# Shaping a nanobody against a cupin domain

The target is a cupin type-2 domain-containing protein. The site combines loops (including Gly50, Glu51, Ser52, Leu55 and Leu83), strands (including Arg73, Val75, Gln86, Asp104 and Ile106) and Glu134 on a helix.

Target sequence: MEGRPMPITDPGPKPHVFDIEKATTGNDTYRTVAWTGRYLQVTLMSIPVGESIGLEVHPETDQFLRLEAGKGRCVMGPSEKDLPFQEDVEDDWAIQVPAGTWHDVINTGDEPLKLYVVYAPVHHAQGIVQQTAEDAEQDEESGKDEPPAYSVQPGEGKPDQTA

Starting nanobody: DVQLVESGGGLVQPGGSLRLSCAASGFTFSDYIMGWFRQAPGKEREFIGAIWWFYDITFYAVSVKGRFTISRDNSKNTLYLQMNSLRPEDTAVYYCAATGANSIREEYYYYWGQGTLVTVSS

Folding the sequences together gives this model.
């Protein structure tokens, strides 16, 4: 076996099981989408030292982030210039980002920051792999990074569903 | 027009201290990551450290960690480098630089100062 294989191929909204800690710590891409369902999505991220995920806001998406390696600083707030929520974070810590909250996670450590992110609802294209933050920005600008048609998006006229 | 102007360089004995300043104009200072670099004669430019554009998060090269402190004053559009326990190997031209990217990597710094010379000799 030459080298380690690329870990994850996103099967879409099918049953799927994987070692998320091993996949997350072994991921060297800025973002790899690991699983995409109808209602939520799992992505893997690796952030180089002295870089960040990038300050952004998702008006209608909650995020759950779990760190598996490294150290960082999480910042959140009501606007891009007002980020009063700040916490140092490290491996095994979880971050919850409510919809409509400006946020960023900066790698303040001395090794790559490895984390996985759960989006609800789905935010990225099924199975997309972005080697760098620049690749991710280019994909967004070109329309390559769109949720699949089978995902349920805010404002789609579905009847109320009681579990 | 963007300008970054370093000042405070000079001659100092080993073990001494020196404080550099970088006055910035022509851009929204509080939106930029600011960095310090240095270049000794005959050597490649070396990253010294950087400070994030919000909430003053800082990064340092191993060679200066614990001896150098980066700070910024957004009200004065000024970046600072406090250098303590100086060594002859710290002799270099020191540059400040600015990037709008979410990265401290050298290739992302767009604006650069002209530099200020620091000489550490006995």
């Amino acid at each position: 076996m030459e080298g380690r294989p690329m870990p994850i191929t996103d099967p879409g909204p099918k049953p799927h099981v994987f070692d998320i800690e091993k996949a997350t710590t072994g991921n060297d891409t800025y973002r790899t989408v690991a699983w995409t369902g109808r209602y939520l999505q799992v992505t893997l991220m690796s952030i180089p030292v002295g870089e960040s995920i990038g300050l952004e806001v998702h008006p209608e998406t909650d995020q759950f982030l779990r760190l598996e390696a490294g150290k960082g600083r999480c910042v959140m707030g009501p606007s891009e210039k007002d980020l009063p929520f700040q916490e140092d974070v490290e491996d095994d810590w979880a971050i919850q980002v409510p919809a409509g909250t400006w946020h960023d996670v900066i790698n303040t450590g001395d090794e790559p920051l490895k984390l996985y992110v759960v989006y609800a609802p789905v935010h990225h294209a099924q199975g997309i792999v972005q080697q760098t933050a620049e690749d991710a920005e280019q994909d967004e600008e070109s329309g390559k990074d769109e949720p699949p048609a089978y995902s349920v998006q805010p404002g789609e006229g579905k009847p109320d569903q009681t579990a | 027009d963007v300008q970054l102007v370093e000042s405070g360089g000079g001659l100092v004995q080993p073990g001494g201290s020196l404080r550099l300043s970088c006055a910035a104009s022509g851009f929204t200072f509080s939106d930029y990551i600011m960095g310090w670099f240095r270049q000794a004669p005959g050597k490649e430019r070396e990253f010294i450290g950087a400070i994030w554009w919000f909430y003053d998060i800082t990064f340092y090269a191993v060679s200066v960690k614990g001896r150098f402190t980066i700070s910024r004053d957004n009200s004065k559009n000024t970046l600072y480098l406090q250098m303590n326990s100086l060594r002859p190997e710290d002799t270099a031209v020191y540059y400040c630089a600015a990037t709008g990217a979410n990265s401290i990597r050298e290739e992302y710094y767009y604006y650069w100062g002209q530099g200020t010379l620091v000489t550490v000799s006995s």

Numbering is sequential along each chain, with no antibody scheme. All structures and binding outcomes here are computational estimates, and none has been measured.

## The CDR2 and CDR3 loops

Q: The binder's Ser103 sits in CDR3. What does S103D do?

A: Predicted affinity decreases sharply. Serine hydrogen-bonds to the target's Glu51, whereas the aspartate design has no reliable modelled placement. Repulsion between two carboxylates is a likely cause.

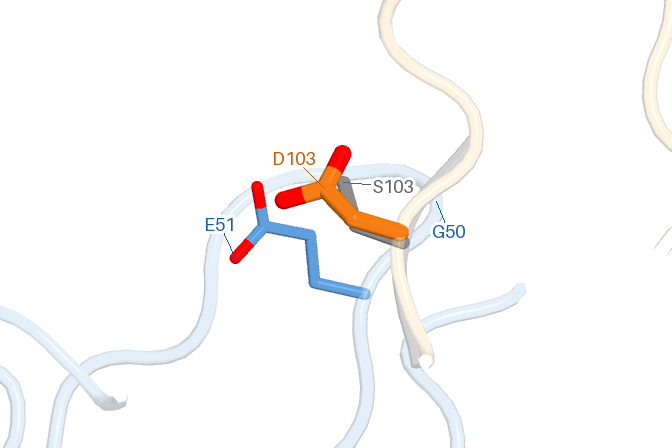
S103D laid onto the earlier pose beside target Gly50 and Glu51, with the old side chain gray, the new one orange and target residues blue. Only one of the repeated predictions is pictured each time, with dashes for its possible hydrogen bonds; the description keeps to bonds found in a majority of the models.

Q: What about Y55V, in CDR2?

A: Predicted binding is improved, making this the best design so far. Tyrosine rests against target Leu83 and Gln86 and hydrogen-bonds to the Leu83 backbone, while valine only grazes Val75, Gln86 and Ile106. The binder's Asn102 loses some hydrogen bonding to target Ser52, but its Phe54 gains packing on target Leu55 and Asp104. A smaller neighbour may let that ring settle in.

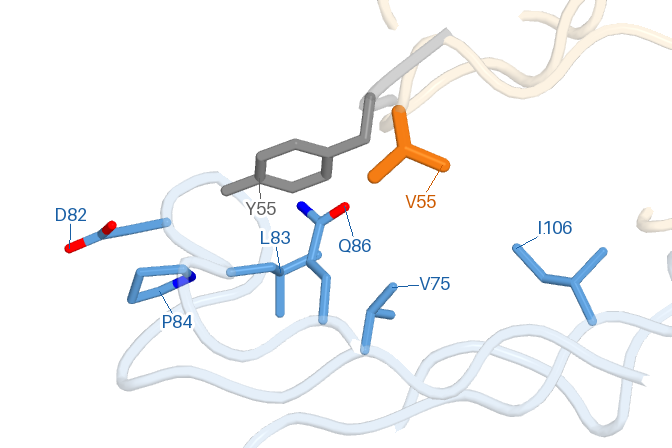
Y55V near target Val75, Leu83, Gln86 and Ile106.

Q: How does Y110G, in CDR3, fare?

A: It is predicted to be harmless, but is not kept. Neither residue makes lasting contact with the target, which probably explains the indifference.

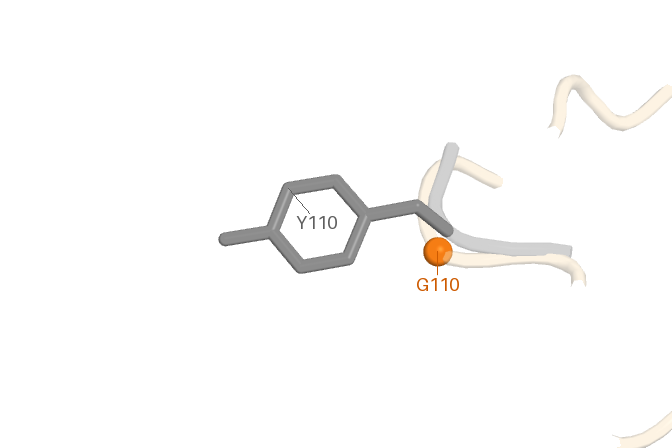
Y110G, with no target residue close enough to draw.

Q: What if I57V in CDR2 comes with Y108K and Y110G in CDR3?

A: The design ranks higher, and all three replacements are carried forward. Val57 keeps isoleucine's packing on target Arg73 and adds Ile106. Tyr108 only brushes target Glu51 in the preceding best design, whereas Lys108 forms a salt bridge with target Glu134. Position 110 still has no stable contact. The charge pair may help, but this design cannot apportion the credit.

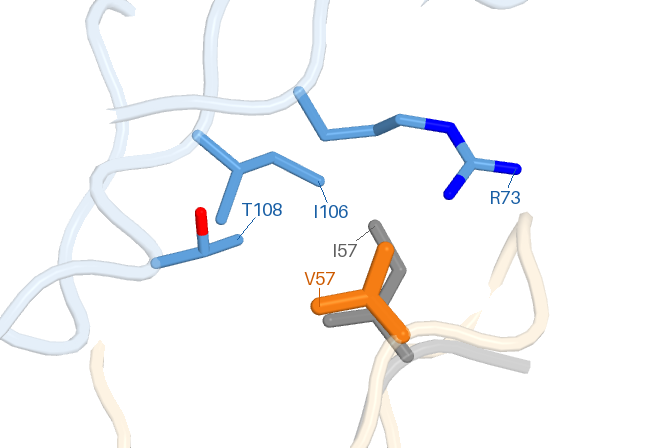
I57V beside target Arg73, Ile106 and Thr108.

## Around the target's Gly50 loop and nearby strands

Q: What happens with W52Y, which exchanges one aromatic for another in CDR2?

A: Predicted binding is greatly reduced. Tryptophan lies across target Gly50, Glu51, Ser52 and Ile106, and the tyrosine design cannot be placed with confidence. A single ring may be too small to span that surface.

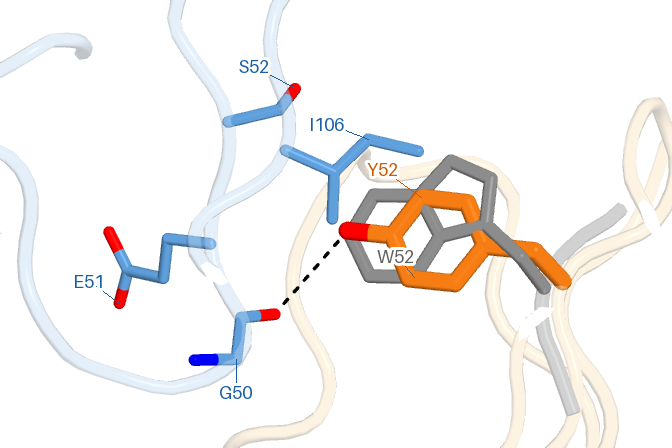
W52Y with target Gly50, Glu51, Ser52 and Ile106.

Q: How does V55P affect CDR2?

A: Predicted binding is essentially unchanged, and valine stays. Proline gives up packing on target Val75, and the binder's Phe54 trades target Leu55 for Gln86. Possibly in compensation, the binder's Asp56 gains a salt bridge with target Arg73, and its Asn102 another hydrogen bond to the target's Ser52 backbone.

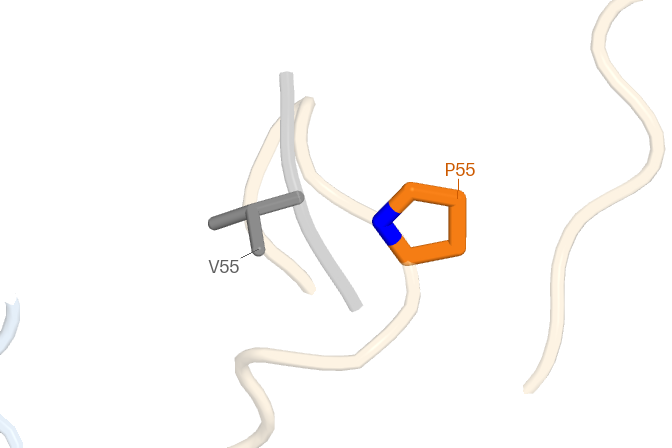
V55P, with the old binder laid onto the new pose and no target residue close enough to draw.

Q: What follows from I104G, in CDR3?

A: This replacement is predicted to be very harmful. Isoleucine packs against target Gly50, and their backbones share a hydrogen bond. With glycine, no dependable complex emerges. Glycine could make the same bond in principle, so lost packing or added flexibility may be responsible.

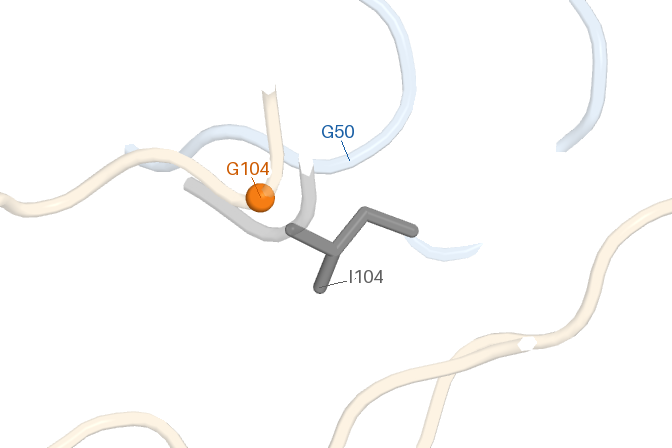
I104G next to target Gly50.

Q: F54K puts a charge into CDR2. What is the result?

A: The design ranks about the same and is not kept. Phenylalanine contacts target Leu55, Val75, Leu83, Asp104 and Ile106, while lysine lies against Lys81 instead. New packing by the binder's Trp53 on target Leu83, and by its Val55 on target Gln86, may offset the loss.

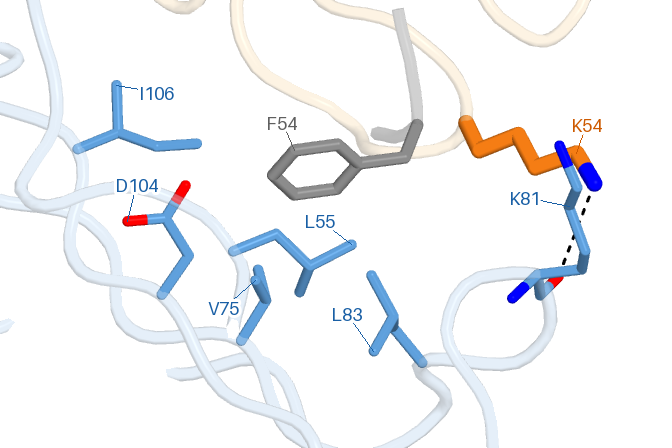
F54K among target Leu55, Val75, Lys81, Leu83, Asp104 and Ile106.

Q: And W52V, in the same loop?

A: Predicted affinity decreases steeply. Where tryptophan covers the target's Gly50 loop and Ile106, valine yields no trustworthy arrangement. Hydrophobic character alone appears insufficient here.

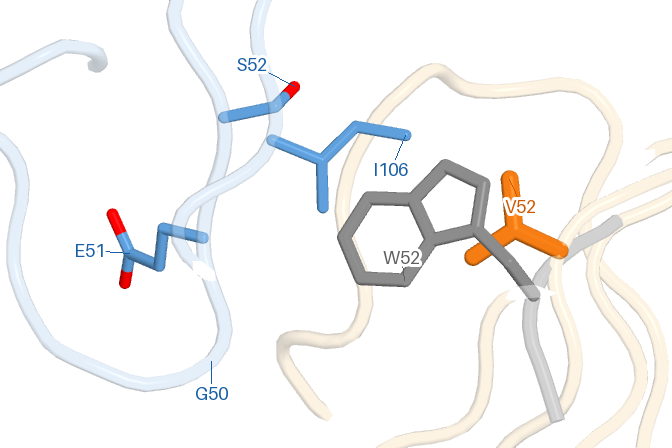
W52V with target Gly50, Glu51, Ser52 and Ile106.

Q: What do W53P and V55I in CDR2 do together with N102G in CDR3?

A: The design ranks lower. Ile55 reaches beyond target Val75 to Leu83, Gln86 and Ile106, and the binder's Asp56 and Phe59 also gain contacts. However, Pro53 loses tryptophan's packing on target Leu55, Gly102 loses the backbone hydrogen bond with target Ser52, and the binder's Trp52 comes off the Gly50 loop. Those losses seem to outweigh the gains, though no single replacement can be blamed.

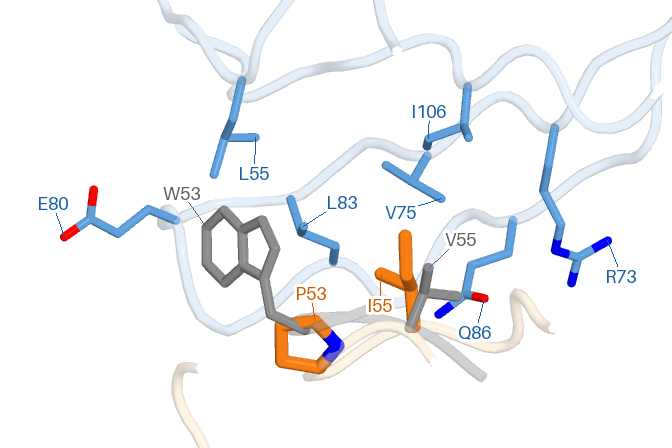
V55I and W53P near target Leu55, Val75, Leu83, Gln86 and Ile106.

## CDR3 at the target's loop and helix

Q: How does I104Y compare with the best design so far?

A: It ranks far lower. Tyrosine keeps both the backbone hydrogen bond and the packing with target Gly50. Yet the binder's Trp52 and Phe59 lose Gly50, with Phe59 gaining target Ile106, and its Ser103 switches its hydrogen bond from target Glu51 to the Gly50 backbone. The larger ring may displace its neighbours.

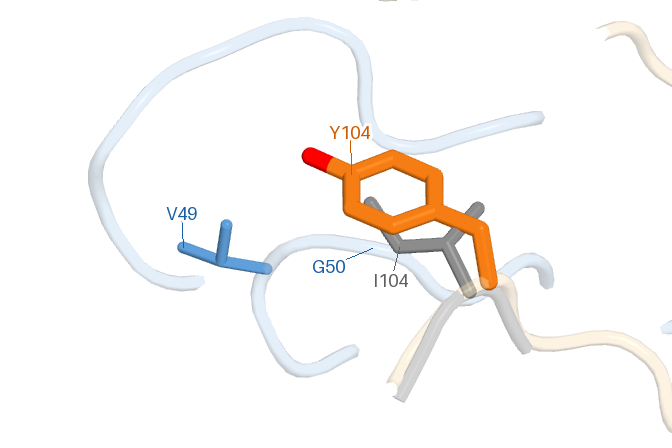
I104Y beside target Val49 and Gly50.

Q: What is the effect of K108H?

A: Predicted binding is about unchanged, and lysine stays. The salt bridge with target Glu134 gives way to a glancing contact, while the binder's Val55 gains target Gln86 and its Phe54 loses target Leu55. The bridge therefore seems dispensable.

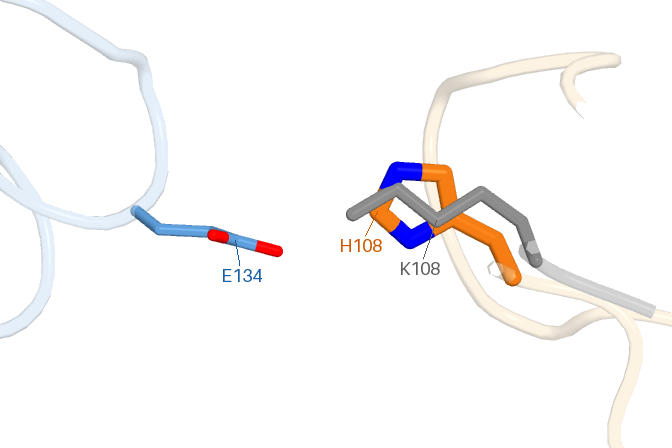
K108H facing target Glu134.

## Around the target's Asp104 and Ser52

Q: F54Y adds a hydroxyl in CDR2. How does it fare?

A: Predicted affinity increases, and this becomes the best design so far. Tyrosine preserves the ring's packing on target Leu55, Val75, Leu83, Asp104 and Ile106, and adds a hydrogen bond to Asp104. It probably suits a hydrophobic patch that has a carboxylate within reach.

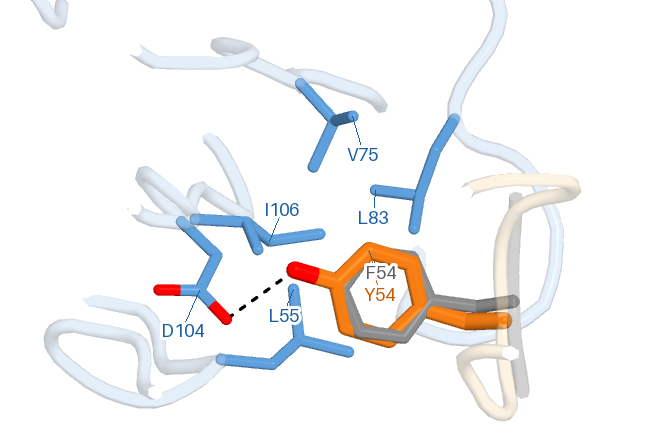
F54Y among target Leu55, Val75, Leu83, Asp104 and Ile106.

Q: With the binder's Tyr54 in place, what does W52Y do?

A: Predicted binding is again much reduced. Tyr52 hydrogen-bonds to the target's Gly50 backbone and still meets Ile106, but lacks tryptophan's packing on Gly50, Glu51 and Ser52. The bond apparently cannot substitute for that coverage.

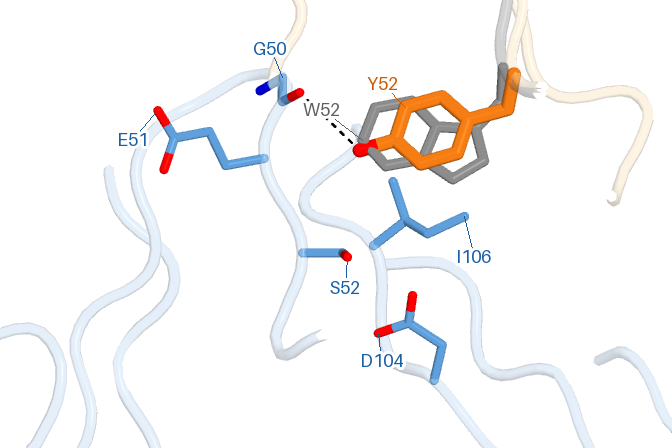
W52Y with target Gly50, Glu51, Ser52, Asp104 and Ile106.

Q: What about Y54F and F59Q in CDR2, combined with N102T in CDR3?

A: Together they are predicted to be very harmful. Phe54 lacks the bond to target Asp104 and contacts only Lys81 and Leu83. Gln59 exchanges packing on target Gly50, Asn107 and Thr108 for a hydrogen bond to the Asn107 backbone. Thr102 loses the backbone pairing with target Ser52 and merely skims that loop. Their separate effects cannot be untangled here.

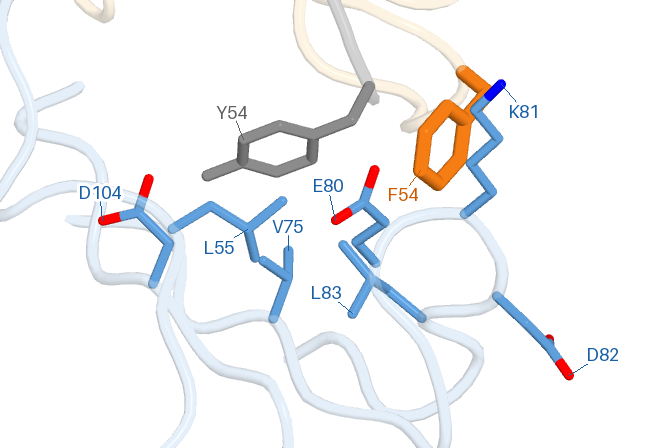
Y54F near target Leu55, Val75, Lys81, Leu83 and Asp104.

Q: What does N102D do on its own?

A: The replacement is predicted to be neutral and is not kept. Aspartate retains the backbone hydrogen bond with target Ser52, which may matter more than its closeness to the like charge of target Asp104.

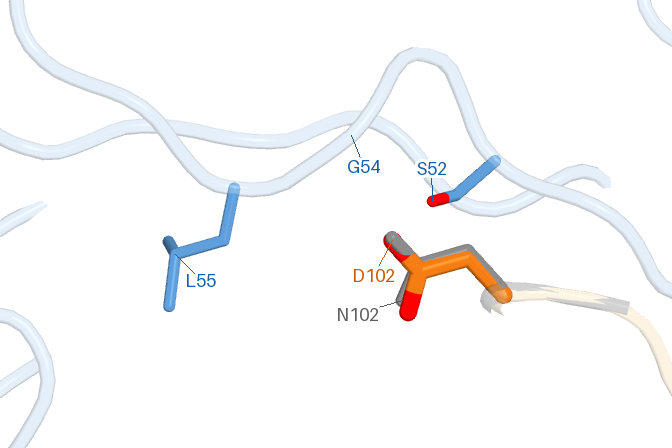
N102D beside target Ser52, Gly54 and Leu55.

## The whole interface

The best design overall carries F54Y, Y55V, I57V, Y108K and Y110G. It ranks far higher than the start, and its interface is confidently predicted.

Final nanobody: DVQLVESGGGLVQPGGSLRLSCAASGFTFSDYIMGWFRQAPGKEREFIGAIWWYVDVTFYAVSVKGRFTISRDNSKNTLYLQMNSLRPEDTAVYYCAATGANSIREEKYGYWGQGTLVTVSS

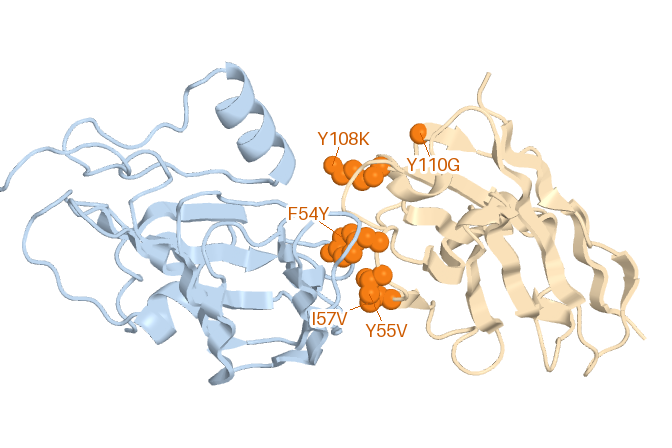
The final complex, with the target pale blue, the binder pale orange and side chains that differ from the start as orange spheres.

The predictions favor a close fit to the target's Gly50 to Ser52 loop. The binder supplies a broad ring at Trp52, a small neutral hydrogen-bonding group at Ser103, a branched aliphatic side chain at Ile104, and backbone pairing at position 102, where asparagine or aspartate serves. Its Trp53 and Phe59 add aromatic packing, though neither is tested alone.

Against the target's strands, the predictions favor tyrosine at binder position 54, reaching target Asp104, beside a compact valine or proline at 55. Binder positions 108 and 110 appear tolerant. They argue against shrinking Trp52, placing an acid at 103 beside target Glu51, and giving position 104 either no side chain or a bulky ring.